# Side-chain choices in a minibinder against a Rhodocyclales response regulator

The target is a response regulator from Rhodocyclales, possibly a single domain of it: MGRSAGDPIEVLLVDDQPAILAGVGALIGSEAPFLHLAGSAGCGRDALELALHLQPDIIVLDVELGGEDGLALIPRLRACCHAVIVLFSTLTGAERRLRALPPDIAAFFVSKGGEGQELIDAIRCAAARADGKGRGADSGVFRA

The starting design is a 63-residue minibinder: SPELDYLRRRITALERRLASLARRAGDNADLSRQIRETANELIKYVQEYERHFREVEAEERRQ

Backbone model:
Amino acid sequence: MGRSAGDPIEVLLVDDQPAILAGVGALIGSEAPFLHLAGSAGCGRDALELALHLQPDIIVLDVELGGEDGLALIPRLRACCHAVIVLFSTLTGAERRLRALPPDIAAFFVSKGGEGQELIDAIRCAAARADGKGRGADSGVFRA
Amino acid sequence: SPELDYLRRRITALERRLASLARRAGDNADLSRQIRETANELIKYVQEYERHFREVEAEERRQ
């Protein structure tokens, strides 16, 4: 789905914790009309279904998705849609796994331990890349 | 644990507050600020709950 400069940035939120979905969804909603929460998913199967159907601009994805590895979901999500992926997770174990990924797999990593504005800033940066042409190498992917 | 019960109650209360604020928000800048503040607080309590829960799980495994 194409997007004009005046349309809101469509965000799909993927996290197995209902309270995180509520809190992050509210943060995204407070950025109206610039950002819009297109949908939310609690598991990988639902995330793939919604990504395909909704064609979001941004996917906010938890690395620790309940009993699933959110990083393993990334190639499948990229096969479903063109969204820029923003990882939103704790830094525990994820740091090593992120270094093992090609640098263009995920655009950004944002820690859940920080301020919610950091996530909003990352979403805005990711959206700017989607609009104006991605710049891959300078995407904000976490590096040790 | 009493700490997990407290955190769960705070989470529930913040979720309810967010829902109420969101129904009223529109373009009201003060309500938008309250939504952002409440959402940030909710996320922090959820992270604290998760951290404490993992500590309890780790202790049980060492038994």

The site on the target combines a largely nonpolar helical surface, including A19, I20, G23, V24, A26 and L27, with loops bearing Q17, E64, K112 and other polar residues. The binder meets it mainly through helix 2, with help from helix 1.

All structures and binding effects described here come from computation rather than experiment. Each mutant is made from, and compared with, the current lead, meaning the best design so far. Substitutions always refer to the binder.

## 1. A39L

A39L is a poorer predicted binder than the start. On helix 2, A39 lies against target G23 and L27, whereas the leucine mutant cannot be placed reliably. Glycine lets a neighbouring helix approach closely, so there is probably little room for leucine.

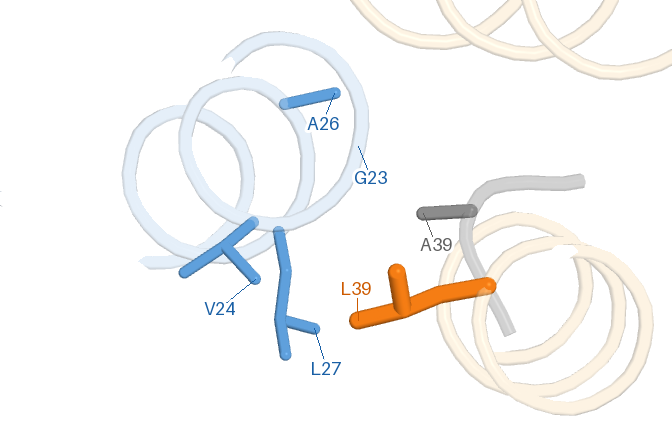
A39L beside target G23, V24, A26 and L27, with the old side chain gray, the new one orange and target residues blue. The close-ups each come from a single predicted structure, whose polar contacts are dashed; some don't hold up in repeat predictions, and the text doesn't count them.

## 2. E15K/R36L

Predicted affinity is lower with E15K/R36L. Originally, E15 on helix 1 touches target A19, and R36 on helix 2 touches target L27. One substitution reverses a charge and the other removes one, but without a dependable structure or separate tests, neither can be singled out.

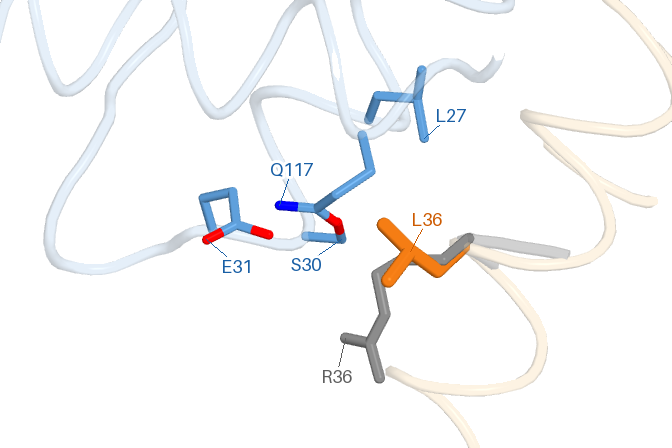
R36L, overlaid on the earlier design's pose, near target L27, S30 and E31.

## 3. I43Q/R54K

I43Q/R54K ranks worse. In the lead, I43 nestles against target I20, G23 and V24, while R54 forms a salt bridge with target E64. Burying a polar amide among nonpolar residues may be costly, although the mutant's placement is uncertain and the lysine could also contribute.

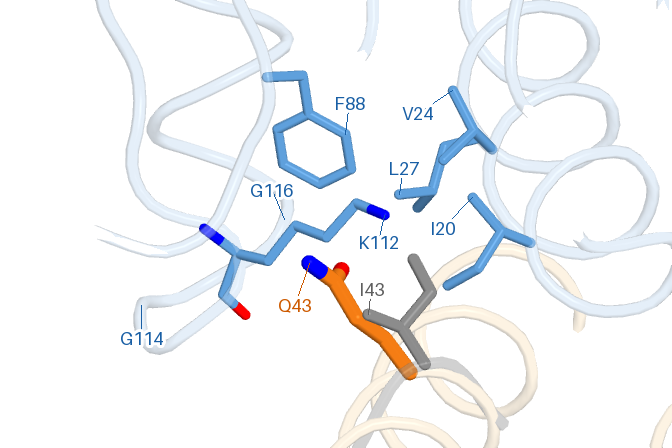
I43Q, superimposed on the earlier pose, among target I20, V24, L27 and F88.

## 4. V46M

V46M weakens the modelled interaction. The binder's compact valine rests on target I20, and with methionine no clear binding arrangement emerges. Both are nonpolar, which suggests that the added length is the difficulty.

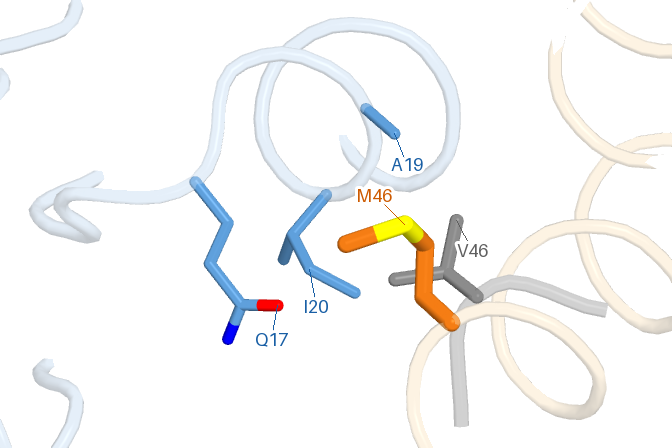
V46M with target Q17, A19 and I20.

## 5. E15F

E15F lowers predicted affinity. An aromatic ring replaces the glutamate that touches target A19, and the binder's position becomes uncertain. The contacts do not reveal whether bulk or lost charge matters more.

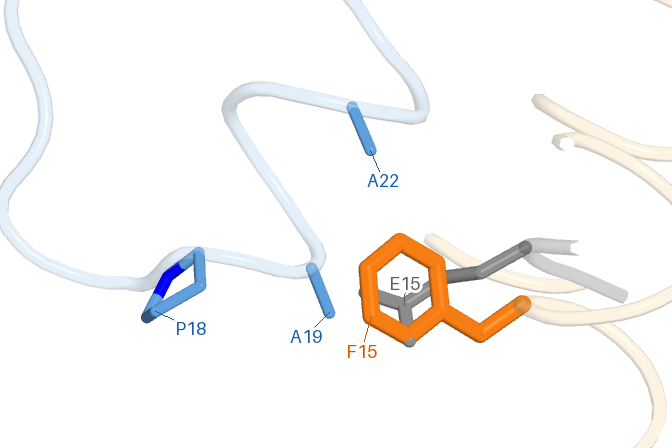
E15F near target P18, A19 and A22.

## 6. V46K

V46K gives a poorer predicted binder, with no trustworthy bound structure. Lysine brings both length and charge to the spot where valine meets target I20. Together with V46M, this suggests that long side chains fit badly here.

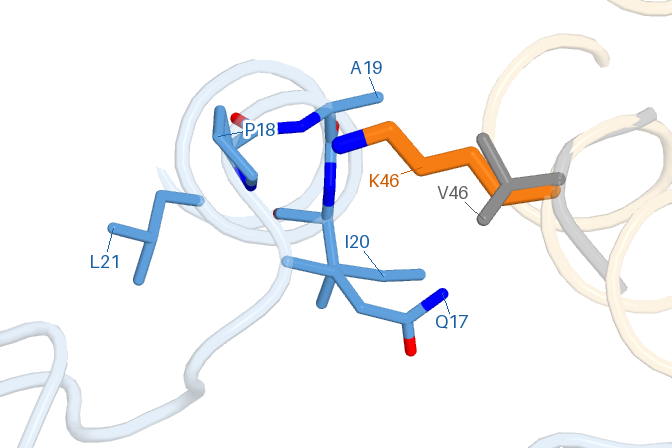
V46K, laid onto the earlier pose, beside target Q17, A19 and I20.

## 7. N40S

N40S ranks about the same as the start. Serine, like asparagine, hydrogen-bonds to the backbone of target G116, so the shorter side chain appears to do the same job. Binder I43 meanwhile trades contact with target V24 for target K112.

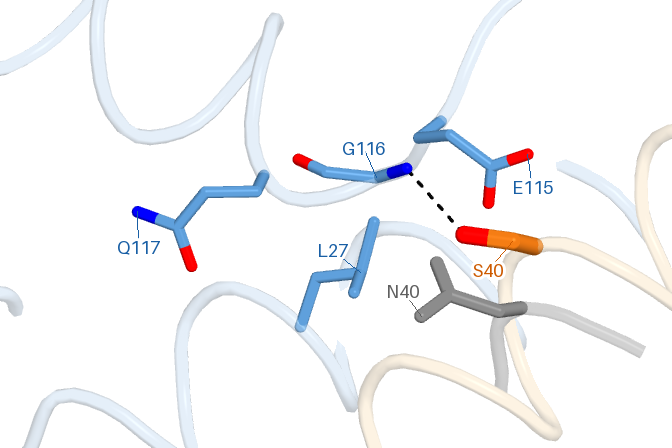
N40S with target L27, E115 and G116.

## 8. N40E

Predicted affinity hardly changes with N40E. Glutamate keeps a modelled hydrogen bond to the backbone of target G116 and also leans against that residue. Elsewhere, binder E50 loses its hydrogen bond to target Q17, possibly offsetting any benefit.

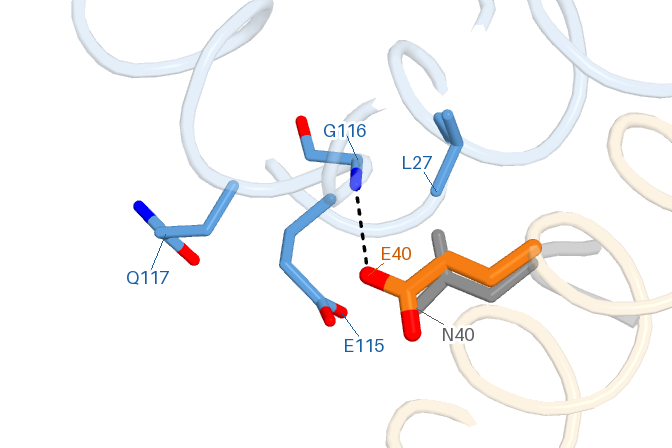
N40E near target E115, G116 and Q117.

## 9. N40H/I43L

N40H/I43L leaves the modelled interaction about as strong as before. Histidine gives up the backbone hydrogen bond and rests against target L27 and G116. Leucine preserves isoleucine's contacts with target I20, G23 and V24, consistent with their similar size and chemistry. Binder E15 gains a hydrogen bond to the backbone of target A19.

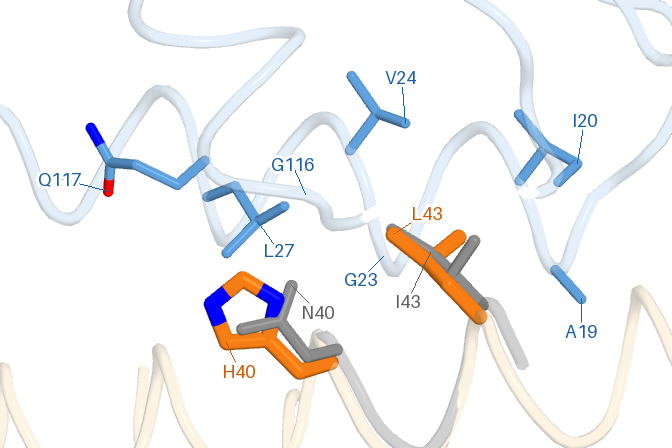
N40H/I43L with target I20, G23, V24, L27 and G116.

## 10. E15Y/I35V

E15Y/I35V ranks worse, so the start remains the current lead. There, E15 touches target A19 and I35 touches target A26; the mutant's contacts cannot be assigned reliably. Tyrosine echoes the unfavorable ring of E15F, but shortening residue 35 may matter too.

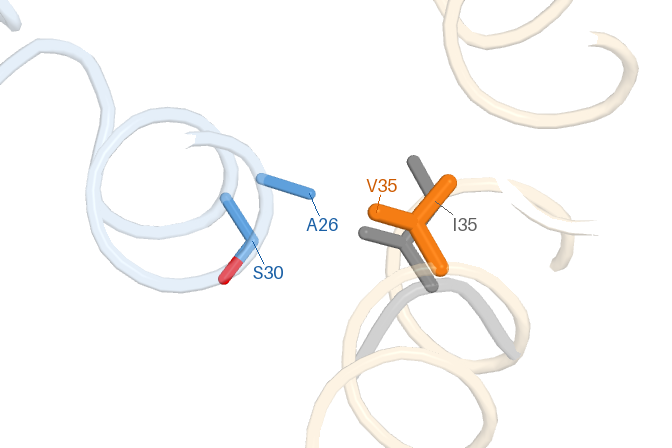
I35V beside target A26 and S30.

## 11. V46A/R51V

V46A/R51V is a far better predicted binder and becomes the current lead. Alanine retains valine's contact with target I20, while position 51 has no steady target contact before or after. Binder E50 gains a salt bridge with target K112, and binder I35 loses contact with target A26.

A smaller residue 46 may let helix 2 settle more comfortably, which would fit the methionine and lysine results. Removing the charge at 51 could also help, however, so the credit belongs to the pair.

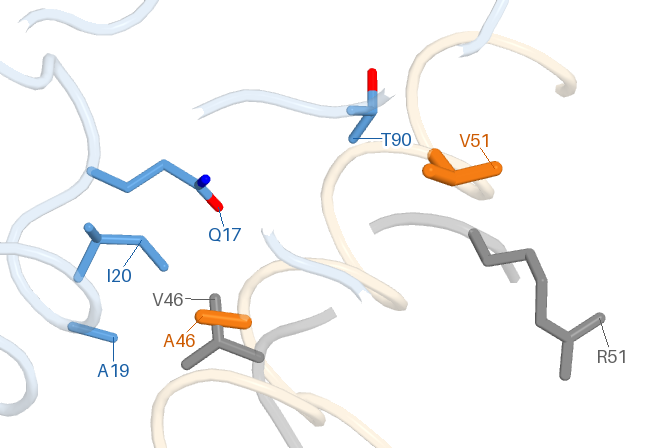
V46A/R51V with target Q17, A19, I20 and T90.

## 12. S20D/N40M

S20D/N40M ranks level with the new lead and is not kept. Binder position 20, on helix 1, makes no lasting target contact in either form. Methionine exchanges the hydrogen bond to target G116 for nonpolar contact with target L27, again suggesting that this bond is replaceable.

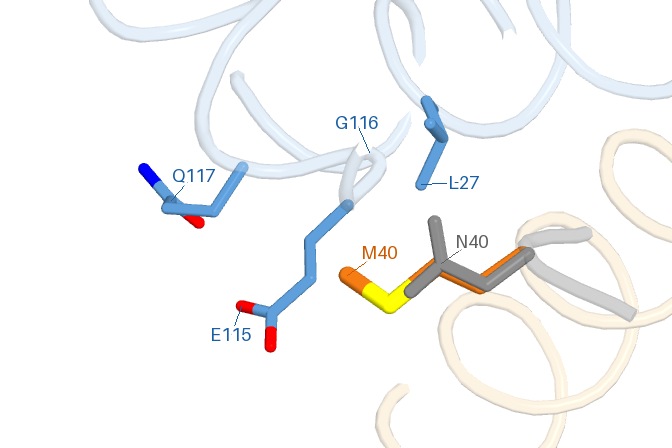
N40M near target L27, E115 and G116.

## 13. Q47A

Predicted affinity is higher with Q47A, which is carried forward. Alanine still touches target K112, as glutamine does, and binder V51 now reaches target T90. Trimming a long polar side chain plausibly lets this end of helix 2 approach the target's loops.

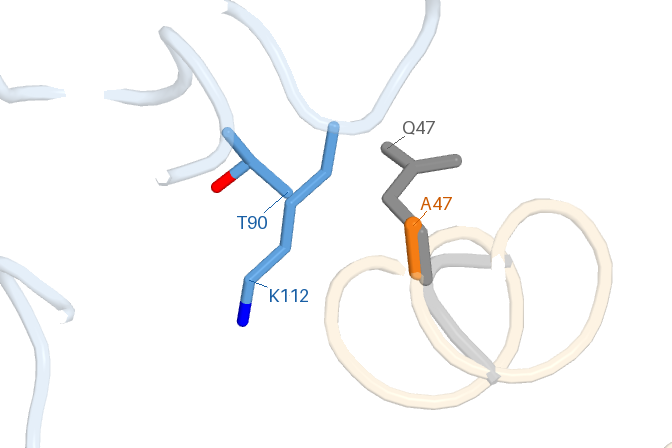
Q47A with target T90 and K112.

## 14. E50Y

E50Y makes little difference to predicted affinity, and the lead stands. E50 hydrogen-bonds to target Q17, touches target T90 and pairs with target K112, but sits near the target's acidic D62 and E64. Tyrosine simply lies against target Q17 and E64, while binder R54 loses its packing with target E64 and its hydrogen bond to target T90. Relief from repulsion may balance the lost attractions.

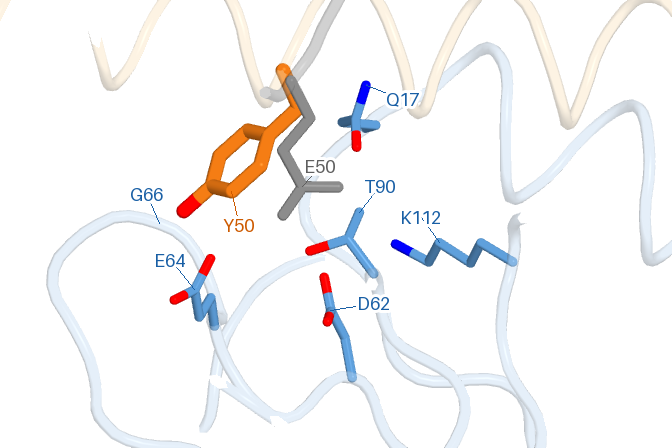
E50Y among target Q17, D62, E64, T90 and K112.

## 15. I43W

The modelled interaction gets far weaker with I43W. In the current lead, isoleucine fits among target I20, G23, V24, L27 and F88. Tryptophan loses target I20, reaches target G116 and hydrogen-bonds to the backbone of target K112. Binder R36, A39 and V51 lose contact with target S30, L27 and T90, respectively, suggesting that the large ring disturbs the seating of the whole helix.

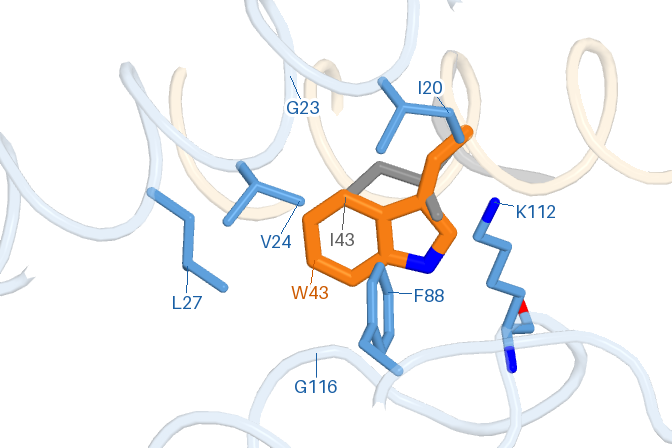
I43W among target I20, V24, L27, F88 and K112.

## 16. S32I

S32I strengthens the modelled interaction and joins the lead. Serine has no stable target contact, whereas isoleucine reaches target S30. One helical turn away, binder R36 gains hydrogen bonds to the side chain and backbone of target S30, plus a salt bridge with target E31. The added packing may steady this polar network.

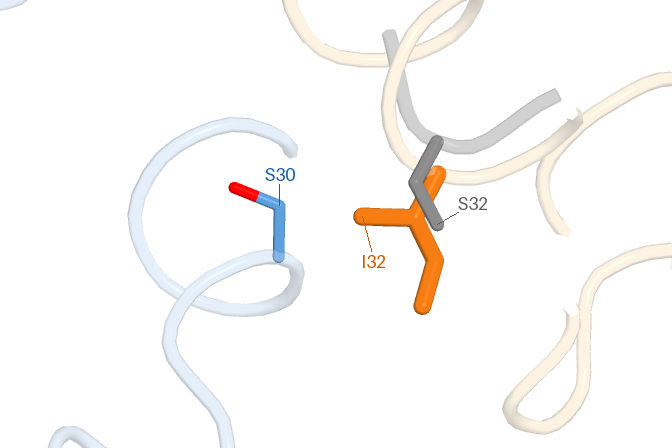
S32I beside target S30.

## 17. R36K

R36K is a comparable predicted binder, so arginine stays. Lysine keeps the contacts with target L27 and S30 and the salt bridge with target E31, but drops the hydrogen bonds to target S30. A long, positive side chain seems sufficient.

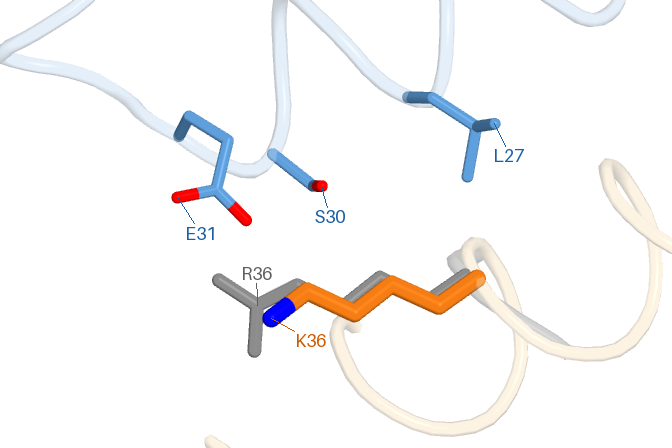
R36K with target L27, S30 and E31.

## 18. K44I

K44I ranks about the same and is not adopted. Lysine's salt bridge with target E115 disappears, and isoleucine only grazes target K112 and G114. The bridge may contribute little, as is common for charge pairs exposed to water.

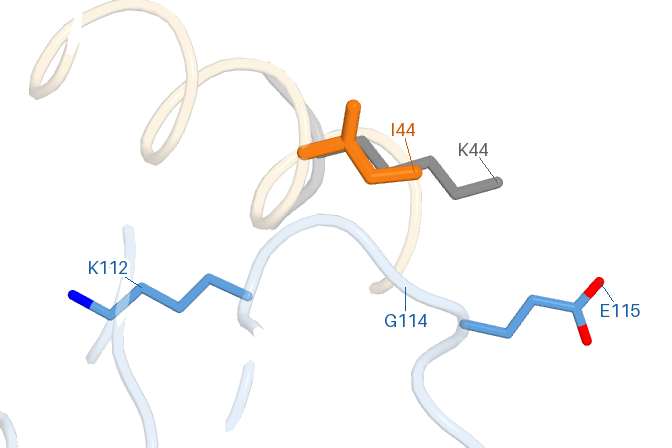
K44I near target K112, G114 and E115.

## What this target wants from a binder

The best design overall carries S32I/V46A/Q47A/R51V and is a far better predicted binder than the start, with a confidently modelled interface: SPELDYLRRRITALERRLASLARRAGDNADLIRQIRETANELIKYAAEYEVHFREVEAEERRQ

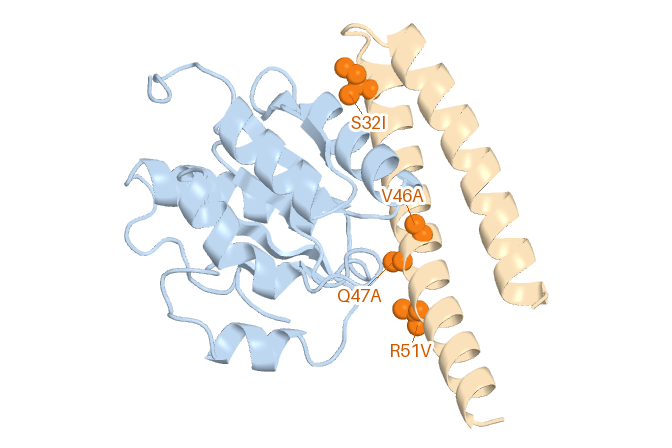
The final complex, with the target pale blue, the binder pale orange and side chains that differ from the start as orange spheres.

The predictions favor a closely seated helix 2. At its centre, binder position 43 suits a medium-sized nonpolar side chain facing target G23, V24, L27 and F88. Alanine is favored around it at 39, 46 and 47, although A46 is tested only together with V51.

Toward one end, the models favor binder I32 against target S30 and a long, positive residue 36 near target E31. Toward the other, binder E50, V51 and R54 meet the target's loops, with tyrosine tolerated at 50. Binder positions 40 and 44 accept the substitutions tried. On helix 1, E15 and L18 touch target A19 and A26, and every mutant replacing E15 ranks worse.

The predictions argue against extra bulk at binder positions 39 and 43, long side chains at 46, aromatic rings at 15 and, less certainly, a polar residue at 43.